Minibinder design against a Hymenobacter 4'-phosphopantetheinyl transferase

The target is a Hymenobacter protein of the 4'-phosphopantetheinyl transferase family, and the sequence here may be a single domain of it. Its site combines exposed strand backbone, an aromatic patch and a cluster of arginines.

Target sequence: MIELWYTPFGLAALPPMVLAGYLARLPPAWQQRVLACRRPARQQATLFGALLLQHALSAQAEPQLLEHVQRTPDNRPYLPGSEIDFNLAHSGGYVACALSTTCRVGLDMEYRAPKSIRAFRPHFRSAEWAAIMAPRTDTLQQFYNLWTQKEAVAKADGRGLNIPLREIQIQHRQALLAGTHWHVREVWLPEAAAYTLHVASSQPEALTPLRQVSFPILSSNPTDHYPLISYRSA

Starting sequence of the 80-residue binder: KKLLFDDMDSEALMILRLLLSAKQERKKKGIKSTPKRKARLRKKVKDGNFDDYLDIDEDEFIDEFGDLSYDEIYDAIFGN

Predicted complex (target, then binder):
Amino acid sequence: MIELWYTPFGLAALPPMVLAGYLARLPPAWQQRVLACRRPARQQATLFGALLLQHALSAQAEPQLLEHVQRTPDNRPYLPGSEIDFNLAHSGGYVACALSTTCRVGLDMEYRAPKSIRAFRPHFRSAEWAAIMAPRTDTLQQFYNLWTQKEAVAKADGRGLNIPLREIQIQHRQALLAGTHWHVREVWLPEAAAYTLHVASSQPEALTPLRQVSFPILSSNPTDHYPLISYRSA
Amino acid sequence: KKLLFDDMDSEALMILRLLLSAKQERKKKGIKSTPKRKARLRKKVKDGNFDDYLDIDEDEFIDEFGDLSYDEIYDAIFGN
């Protein structure tokens, strides 16, 4: 099974006491990582990403493993000596986490912001670009669908920006990268139709339903309890 | 030299891939960076208008942005 979790988060800066309450849940290295973020939206995304990963590890009865996350030479986060693999992504006002105890996983999520996509052409093979630009399709949606599949595979592989996306060949729920086969599956984000989310995995393991997690505020302010967060998709 | 970017931020990752492909195209075409071009890029990056970069054509994007260093990209996207 590949477990899938997500949480909305607020783009506005947290009051200092609320931020401190959330940080107190995290190991010191993660607190330092959150506090190093200068932009509030990035700080919030990093904070709730860490809390979400801690939640996913708690579902495996291993919440203490968050403290032991290390990074590969290519800067991919991993857990040494554990069979657990995980991956995080954020876009807009959401963070998502994929976790597996049996296979390698990658995750990409994108808010489908309106944009011209022609500058992205070098990241696609000619046949892929033709499919994106095909008549009678939603071009932007086709672009994001293919883009997030390729990014999810690159993140599962773990070499990140050192993999040209055009070298990842996507074919109906599957991908090929340098002779390695990947499974790629779309996941629907129930409350945010403007987002595209894909999971890549080294095995065809079943996905759990994508589950929302809430993180109660340790402060007594009731309005901080529920993420009545203005989402980017508004 | 490998890029040490945390790929959790999907929007930043997309921008970085554009900047990297633009840099590669400039090297392929032999286009050199000038102080004027770098100053214009730093201003656009400092002003936080990344979405505007995605609306220009490929050749114009390469001409304007293909010579950023990794540190410049990181500072512009993540702040320090």
């Amino acid at each position: 099974m590949i477990e899938l979790w997500y949480t909305p988060f607020g783009l506005a800066a947290l009051p200092p006491m609320v931020l401190a309450g959330y940080l107190a849940r995290l190991p010191p290295a993660w607190q330092q990582r959150v506090l190093a973020c200068r932009r509030p939206a990035r700080q919030q995304a990093t904070l709730f990403g860490a809390l979400l990963l801690q939640h996913a590890l708690s579902a495996q009865a291993e919440p203490q493993l968050l403290e032991h996350v290390q990074r590969t030479p290519d800067n991919r986060p991993y857990l040494p000596g554990s069979e657990i693999d995980f991956n995080l992504a954020h876009s807009g006002g959401y963070v998502a986490c994929a976790l597996s105890t049996t296979c390698r996983v990658g995750l990409d999520m994108e808010y489908r912001a309106p944009k011209s996509i022609r500058a992205f052409r070098p990241h696609f093979r000619s046949a892929e670009w033709a499919a994106i630009m095909a008549p009678r399709t939603d071009t932007l949606q086709q672009f994001y669908n293919l883009w997030t599949q390729k990014e999810a595979v690159a993140k599962a592989d773990g070499r990140g920006l050192n993999i040209p996306l055009r070298e990842i060949q996507i074919q109906h729920r599957q991908a090929l990268l340098a002779g390695t086969h990947w499974h790629v599956r779309e996941v629907w984000l129930p409350e945010a139709a403007a987002y595209t989310l894909h999971v890549a995995s080294s095995q065809p393991e079943a996905l759990t339903p994508l589950r929302q997690v809430s993180f109660p505020i340790l402060s007594s302010n009731p309005t901080d309890h529920y993420p009545l967060i203005s989402y980017r998709s508004a | 030299k490998k890029l040490l970017f945390d790929d959790m931020d999907s929007e930043a990752l997309m921008i970085l891939r554009l900047l990297l492909s633009a840099k590669q195209e400039r090297k392929k075409k032999g286009i050199k960076s000038t102080p004027k071009r770098k100053a214009r890029l730093r201003k656009k990056v400092k002003d936080g208008n990344f979405d505007d970069y995605l609306d220009i054509d490929e050749d114009e994007f390469i001409d304007e942005f293909g010579d950023l260093s990794y540190d410049e990209i990181y500072d512009a996207i993540f702040g320090n």

All structures and outcomes are computed, with each mutation's effect inferred from a predicted complex rather than measured.

At the start, the binder's N-terminal loop passes the target's Arg33, Arg42 and Arg71 and pairs with the strand at His90. Its first helix lies against the target's Phe120, Trp147 and Leu161. Each variant is compared with the parent sequence, the best design up to that point.

1. K2Y, M14I and I77Q together are predicted to produce looser binding than the parent sequence. In the binder's first helix, Ile14 keeps the target's Phe120 and Trp147 and touches Glu110, but misses Phe143 and Tyr144, which methionine reaches. Tyr2 gives up a salt bridge to target Asp74, and Gln77 a backbone hydrogen bond to target Arg39. Any of these losses could contribute.

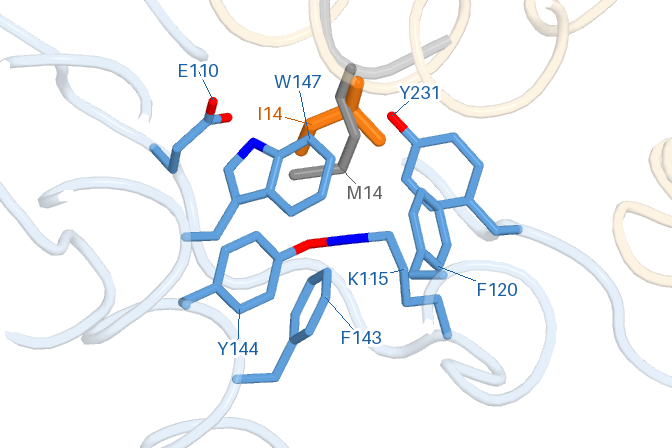
M14I near the target's Phe120, Phe143, Tyr144 and Trp147, with the old side chain gray, the new one orange and target residues blue. Dashes in these pictures mark polar contacts in a single prediction; the discussion ignores those that don't recur across predictions.

2. Adding K2Y alone should leave binding about the same. The binder's N-terminal loop loses its salt bridge to target Asp74 and the packing of Leu3 on target Leu161. Both appear dispensable, which points to M14I or I77Q as the likelier cause of the previous result.

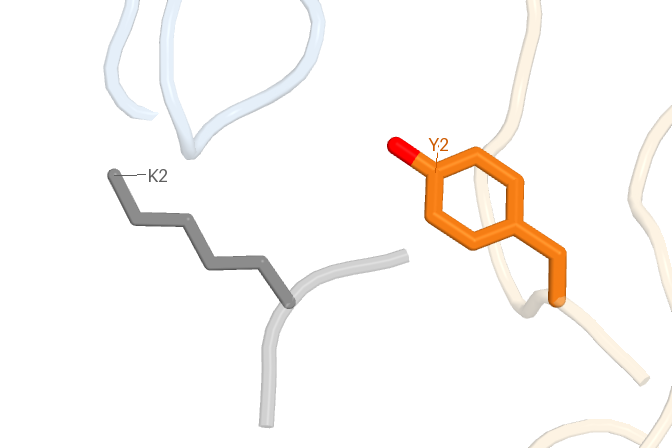
K2Y with the old binder laid onto the new pose, and no target residue close enough to draw.

3. Binding after M8E, A39K and I77V is predicted to be stronger. Binder Glu8 trades some of methionine's packing for salt bridges to the target's Arg33 and Arg71, while keeping the backbone pairing with His90. Binder Lys39 makes no steady contact, and Val77 retains the backbone bond to target Arg39. An acid beside arginines is a plausible explanation, though M8E is not isolated. All three mutations enter the parent sequence.

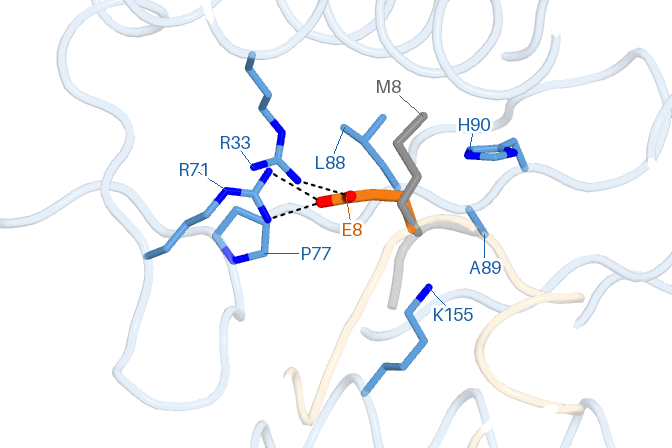
M8E among the target's Arg33, Arg71, Leu88 and His90.

4. In the M14V variant, modelled recognition of the target is poorer. Like isoleucine, binder Val14 contacts the target's Phe120 and Trp147 but not Phe143 or Tyr144. A short, beta-branched side chain probably cannot fill this aromatic pocket as the long, flexible methionine does, and it is also less suited to a helix.

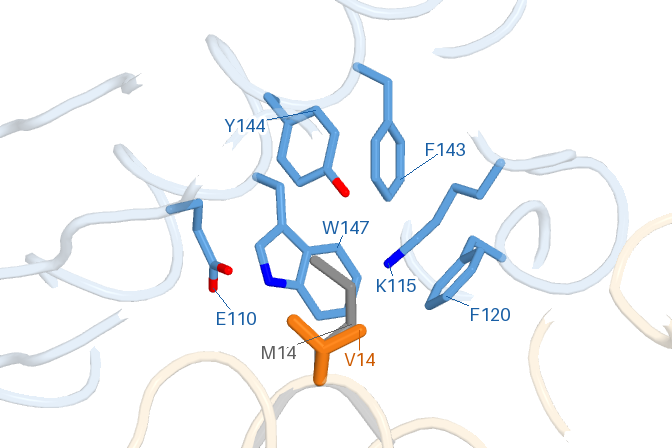
M14V beside the target's Phe120, Phe143, Tyr144 and Trp147.

5. Judged against the parent sequence, D9F, L54R and D57T confer diminished predicted binding. Binder Phe9 packs on target Arg42 but cannot form aspartate's salt bridge. Binder Arg54 loses leucine's contacts along the target's Lys115 to Phe120 stretch, Thr57 loses contact with target Arg118, and the pose shifts. Removing acids and adding a positive charge may suit this basic surface poorly, but the effects cannot be separated.

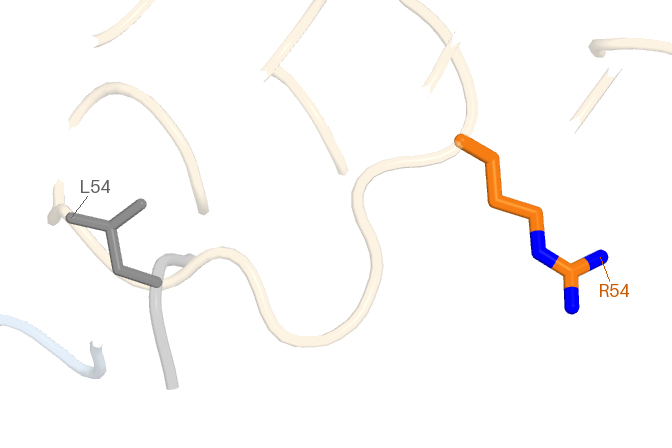
L54R with the old binder laid onto the new pose, and no target residue close enough to draw.

6. The computed binding verdict for E11S is steady. In the binder's first helix, Glu11 hydrogen bonds to the target's Ser91 and the backbone of Gly92, whereas Ser11 bonds to Glu110. One polar arrangement seems as good as the other, and the parent sequence keeps glutamate.

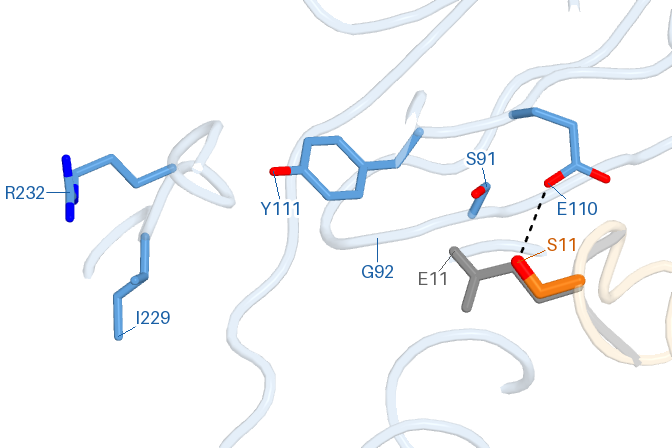
E11S near the target's Ser91, Gly92 and Glu110.

7. D51Y, compared with the parent sequence, produces tighter predicted binding. Binder Asp51 only grazes target Arg232, and Tyr51 has no steady contact, so local contacts do not explain the gain. The pose shifts, and salt bridges return from binder Lys2 to target Asp74 and from binder Asp6 to target Arg33 and Arg71. The benefit may be indirect, and D51Y is carried forward.

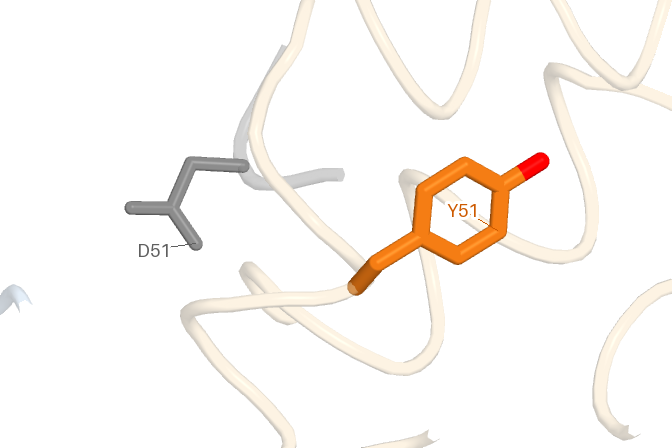
D51Y with the old binder laid onto the new pose, and no target residue close enough to draw.

8. Adding S10K should make binding much weaker. Ser10, at the start of the binder's first helix, hydrogen bonds to the target's Asp108 and the backbones of His90 and Met109. With lysine, the complex cannot be modelled with confidence. Despite the nearby acid, a long side chain probably has no room where the small hydroxyl fits.

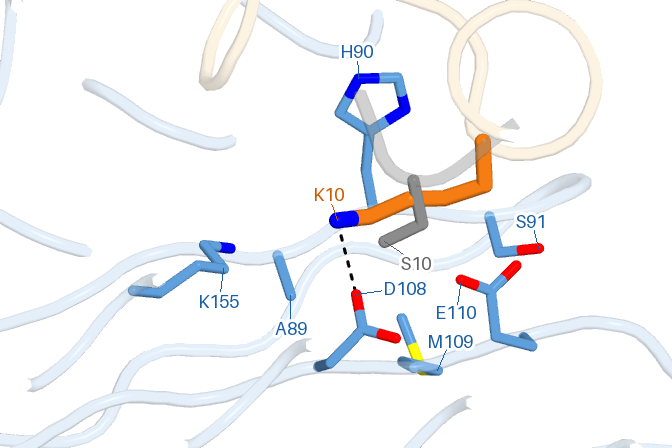
S10K near the target's His90, Asp108 and Met109.

9. Binding after L4K and D7S is expected to be stronger. Binder Lys4, like leucine, only brushes target Asn75, and Ser7 keeps the backbone bond to target Lys155 while losing the packing against it. Elsewhere, binder Tyr51 gains a backbone bond to target Arg38, and Glu11 loses its contacts. These changes offer no clear explanation, and neither mutation can be credited alone. Both join the parent sequence.

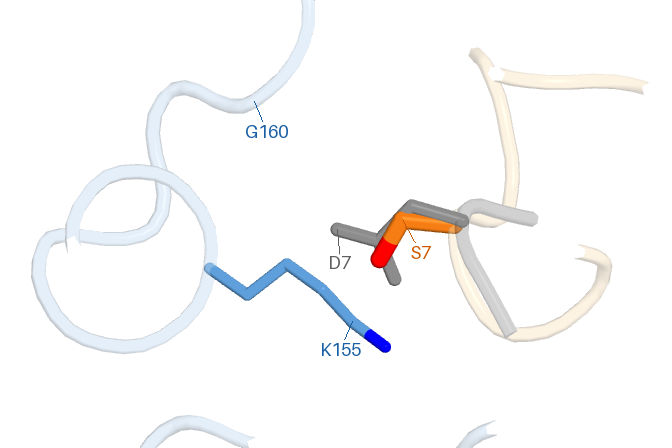
D7S beside the target's Lys155 and Gly160.

10. In the variant with L3V and L54F, predicted recognition is poorer. Binder position 3 has no steady contact before or after. Binder Leu54 by now makes a backbone hydrogen bond to target Arg42, which Phe54 hardly touches, and the Tyr51 bond to target Arg38 also disappears. The ring may unsettle this binder loop, though L3V is not excluded.

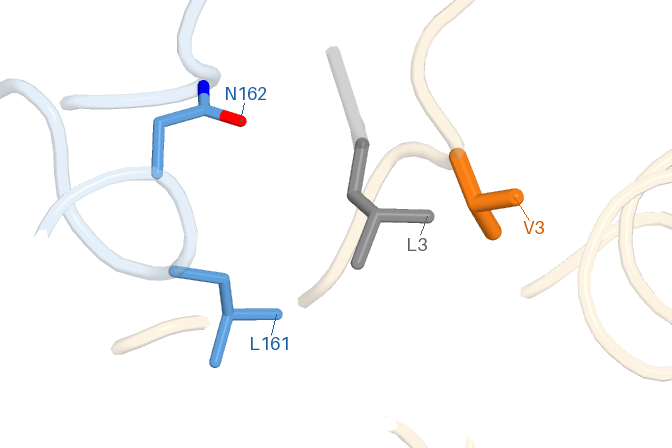
L3V near the target's Leu161 and Asn162.

11. Judged against the parent sequence, D9E confers diminished modelled binding. Binder Glu9 keeps the salt bridge to target Arg42 and adds one to Arg39. However, binder Glu8 loses target Arg33, and binder Tyr51 loses target Arg38. The longer acid may pull its surroundings out of position, so an extra salt bridge need not help.

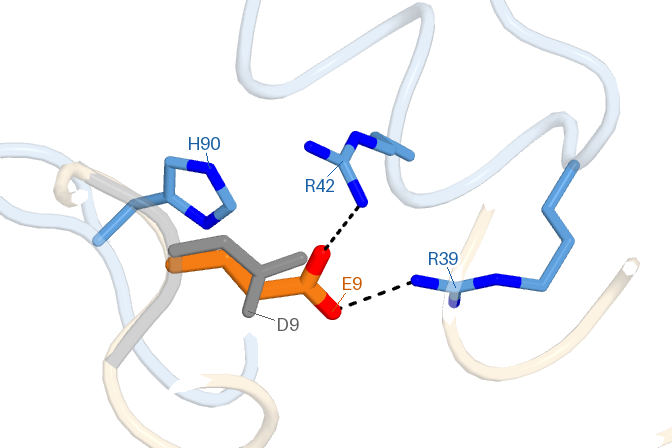
D9E with the target's Arg39, Arg42 and His90.

12. For E8L, D55M and E58K, the predicted binding verdict is greatly worsened. Binder Leu8 packs on the target strand from Leu88 to His90 but forfeits the Arg33 salt bridge. Binder Met55 contacts target Lys115 instead of Arg42, and position 58 has no steady contact either way. Stripping acids from a binder facing arginines is a likely cause, although no single mutation is isolated.

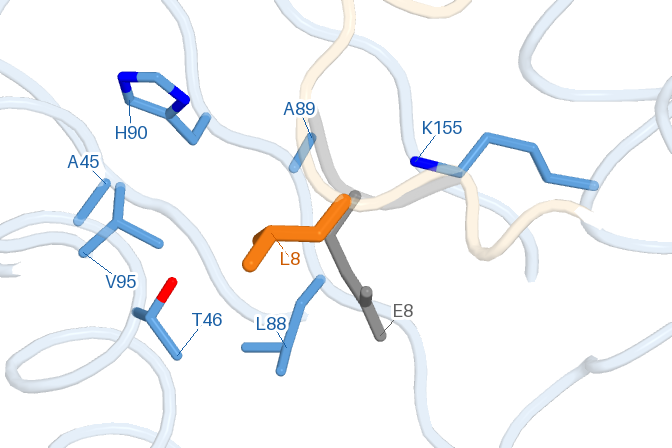
E8L near the target's Leu88, Ala89 and His90.

13. E58F, compared with the parent sequence, produces far looser predicted binding. Glu58, in the binder's third helix, has no steady target contact, and Phe58 merely grazes target Ala119. Yet the binder loses contacts from Glu8 to target Arg33, Arg17 to target His123 and Tyr51 to target Arg38. Glutamate may support the binder's fold or overall charge, which could also bear on E58K.

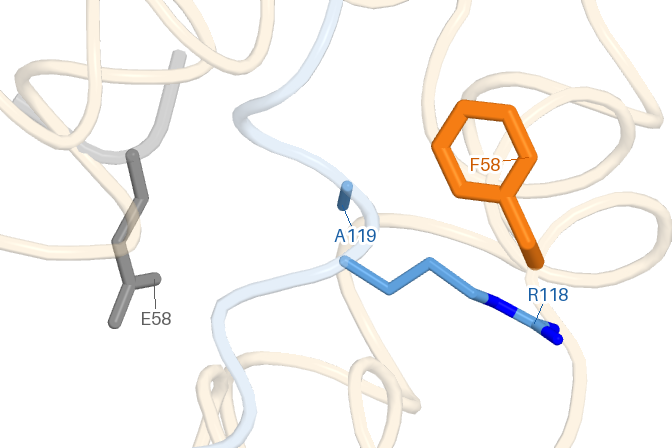
E58F near the target's Arg118 and Ala119, with the old binder laid onto the new pose.

14. Adding L13N and Y70D should make binding weaker. Binder Leu13 packs on the target's Glu151 and Leu161, while the more polar Asn13 retains only Leu161. Position 70, in the binder's fourth helix, has no steady contact with either side chain. Reduced hydrophobic packing is the simpler reading, but Y70D could affect the fold.

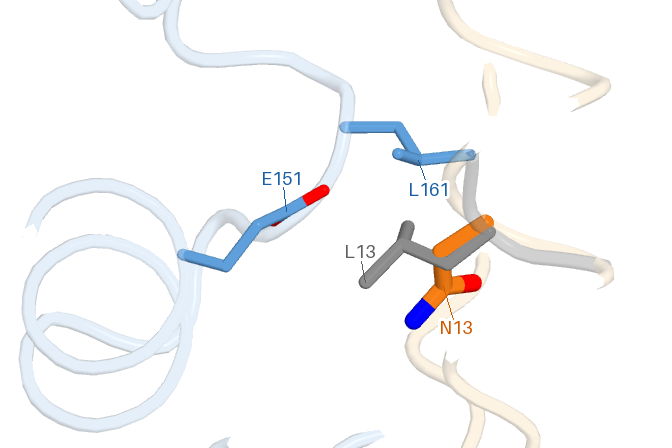
L13N beside the target's Glu151 and Leu161.

15. Binding after K2F and R17E is computed to be weaker. Binder Arg17 forms a salt bridge with target Glu151 and hydrogen bonds to the backbones of Gly160 and Ile163. Glu17 loses these and sets a like charge beside Glu151. Binder Phe2 packs on target Asp74 and Asn162 in place of a salt bridge. Since tyrosine is tolerated there in an earlier parent sequence, the charge reversal is the likelier cause.

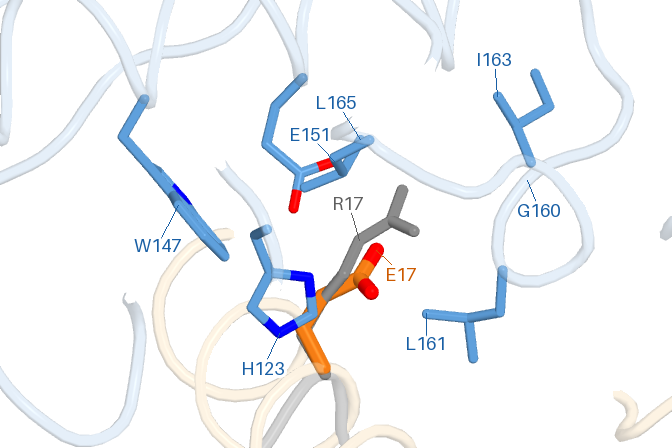
R17E among the target's Trp147, Glu151, Gly160 and Ile163.

16. In the S10Y variant, modelled recognition is much poorer. Binder Tyr10 rests on the target's Ser91 and Glu110 and loses all of serine's hydrogen bonds to His90, Asp108 and Met109. Together with the lysine result, this suggests that the position needs a small side chain, and that a hydroxyl on a bulky ring is no substitute.

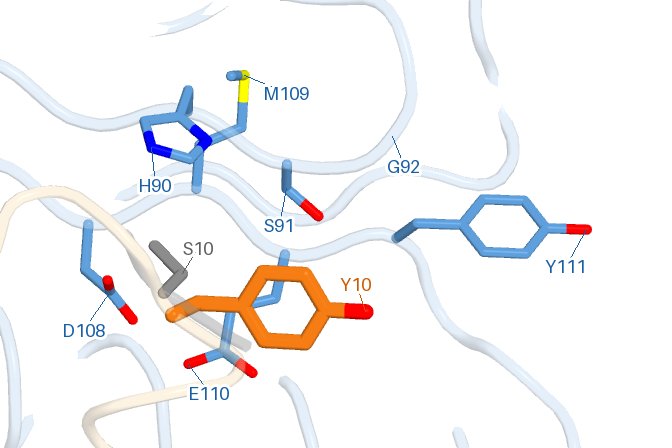
S10Y near the target's His90, Ser91, Asp108 and Glu110.

17. Judged against the parent sequence, L18M confers essentially no change in predicted binding. Binder Met18 packs on the target's Ala119 and Phe120 just as leucine does, although neighboring Arg17 loses contact with target His123. Either hydrophobic side chain seems adequate, and leucine stays.

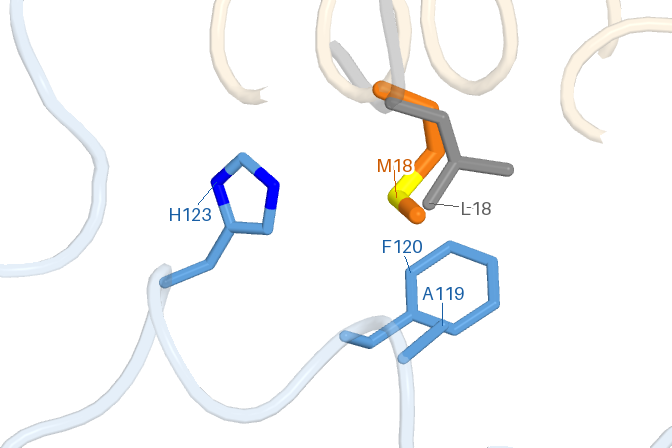
L18M beside the target's Ala119, Phe120 and His123.

18. The computed binding verdict for L54D is greatly worsened. Binder Asp54 loses the backbone bond to target Arg42 and only skims Ser116. The pose shifts, breaking the salt bridges from binder Glu8 and Asp9 to target Arg33 and Arg42. Since the variants with arginine or phenylalanine here also fare worse, leucine's shape may help position the loop. An added acid is evidently not helpful everywhere.

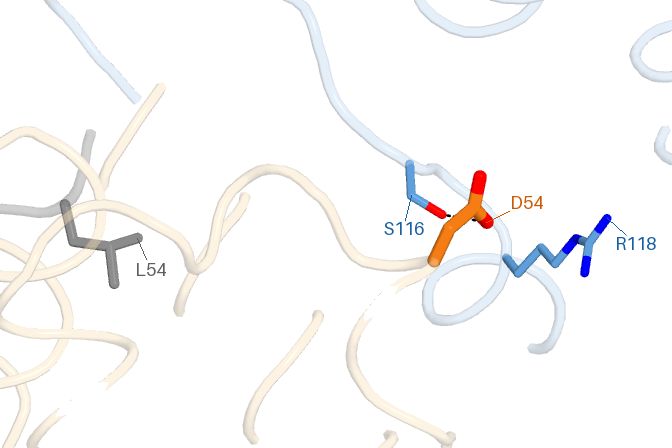
L54D near the target's Ser116 and Arg118, with the old binder laid onto the new pose.

The best design is variant 9, carrying L4K, D7S, M8E, A39K, D51Y and I77V. It is predicted to bind far better than the starting design, with a confidently modelled interface.

Final sequence: KKLKFDSEDSEALMILRLLLSAKQERKKKGIKSTPKRKKRLRKKVKDGNFYDYLDIDEDEFIDEFGDLSYDEIYDAVFGN

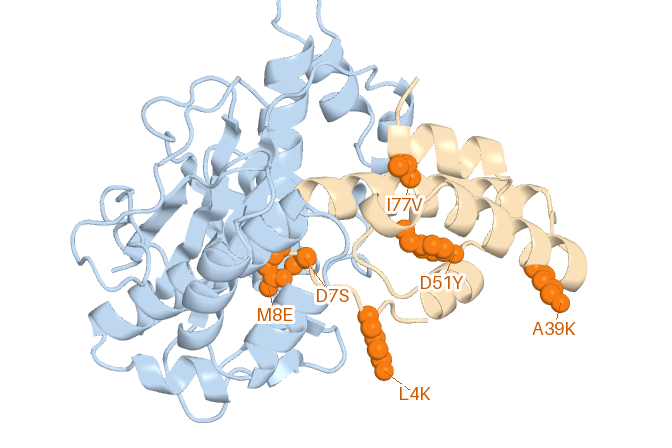
The whole final complex, with the target pale blue, the binder pale orange and side chains that differ from the start as orange spheres.

In the binder's first helix, the predictions favor a small serine at position 10 for the target's His90, Asp108 and Met109, and a long methionine at 14 for the pocket formed by Phe120, Phe143, Tyr144 and Trp147. With less direct evidence, they favor Leu13 against target Leu161 and Arg17 opposite target Glu151. Binder positions 2, 11 and 18 tolerate the single substitutions tried.

In the N-terminal loop, they favor backbone pairing with target His90, aspartate at 9 facing target Arg42, and probably glutamate at 8 facing target Arg33. Further along the binder, Tyr51, Leu54 and Glu58 are preferred, probably for indirect reasons, with the loop from 51 to 55 meeting the target's Arg38, Arg39 and Arg42. The changes to avoid are bulk at 10, beta-branching at 14, a longer acid at 9, negative charge at 17 or 54, and replacing Glu58 just because it makes no contact.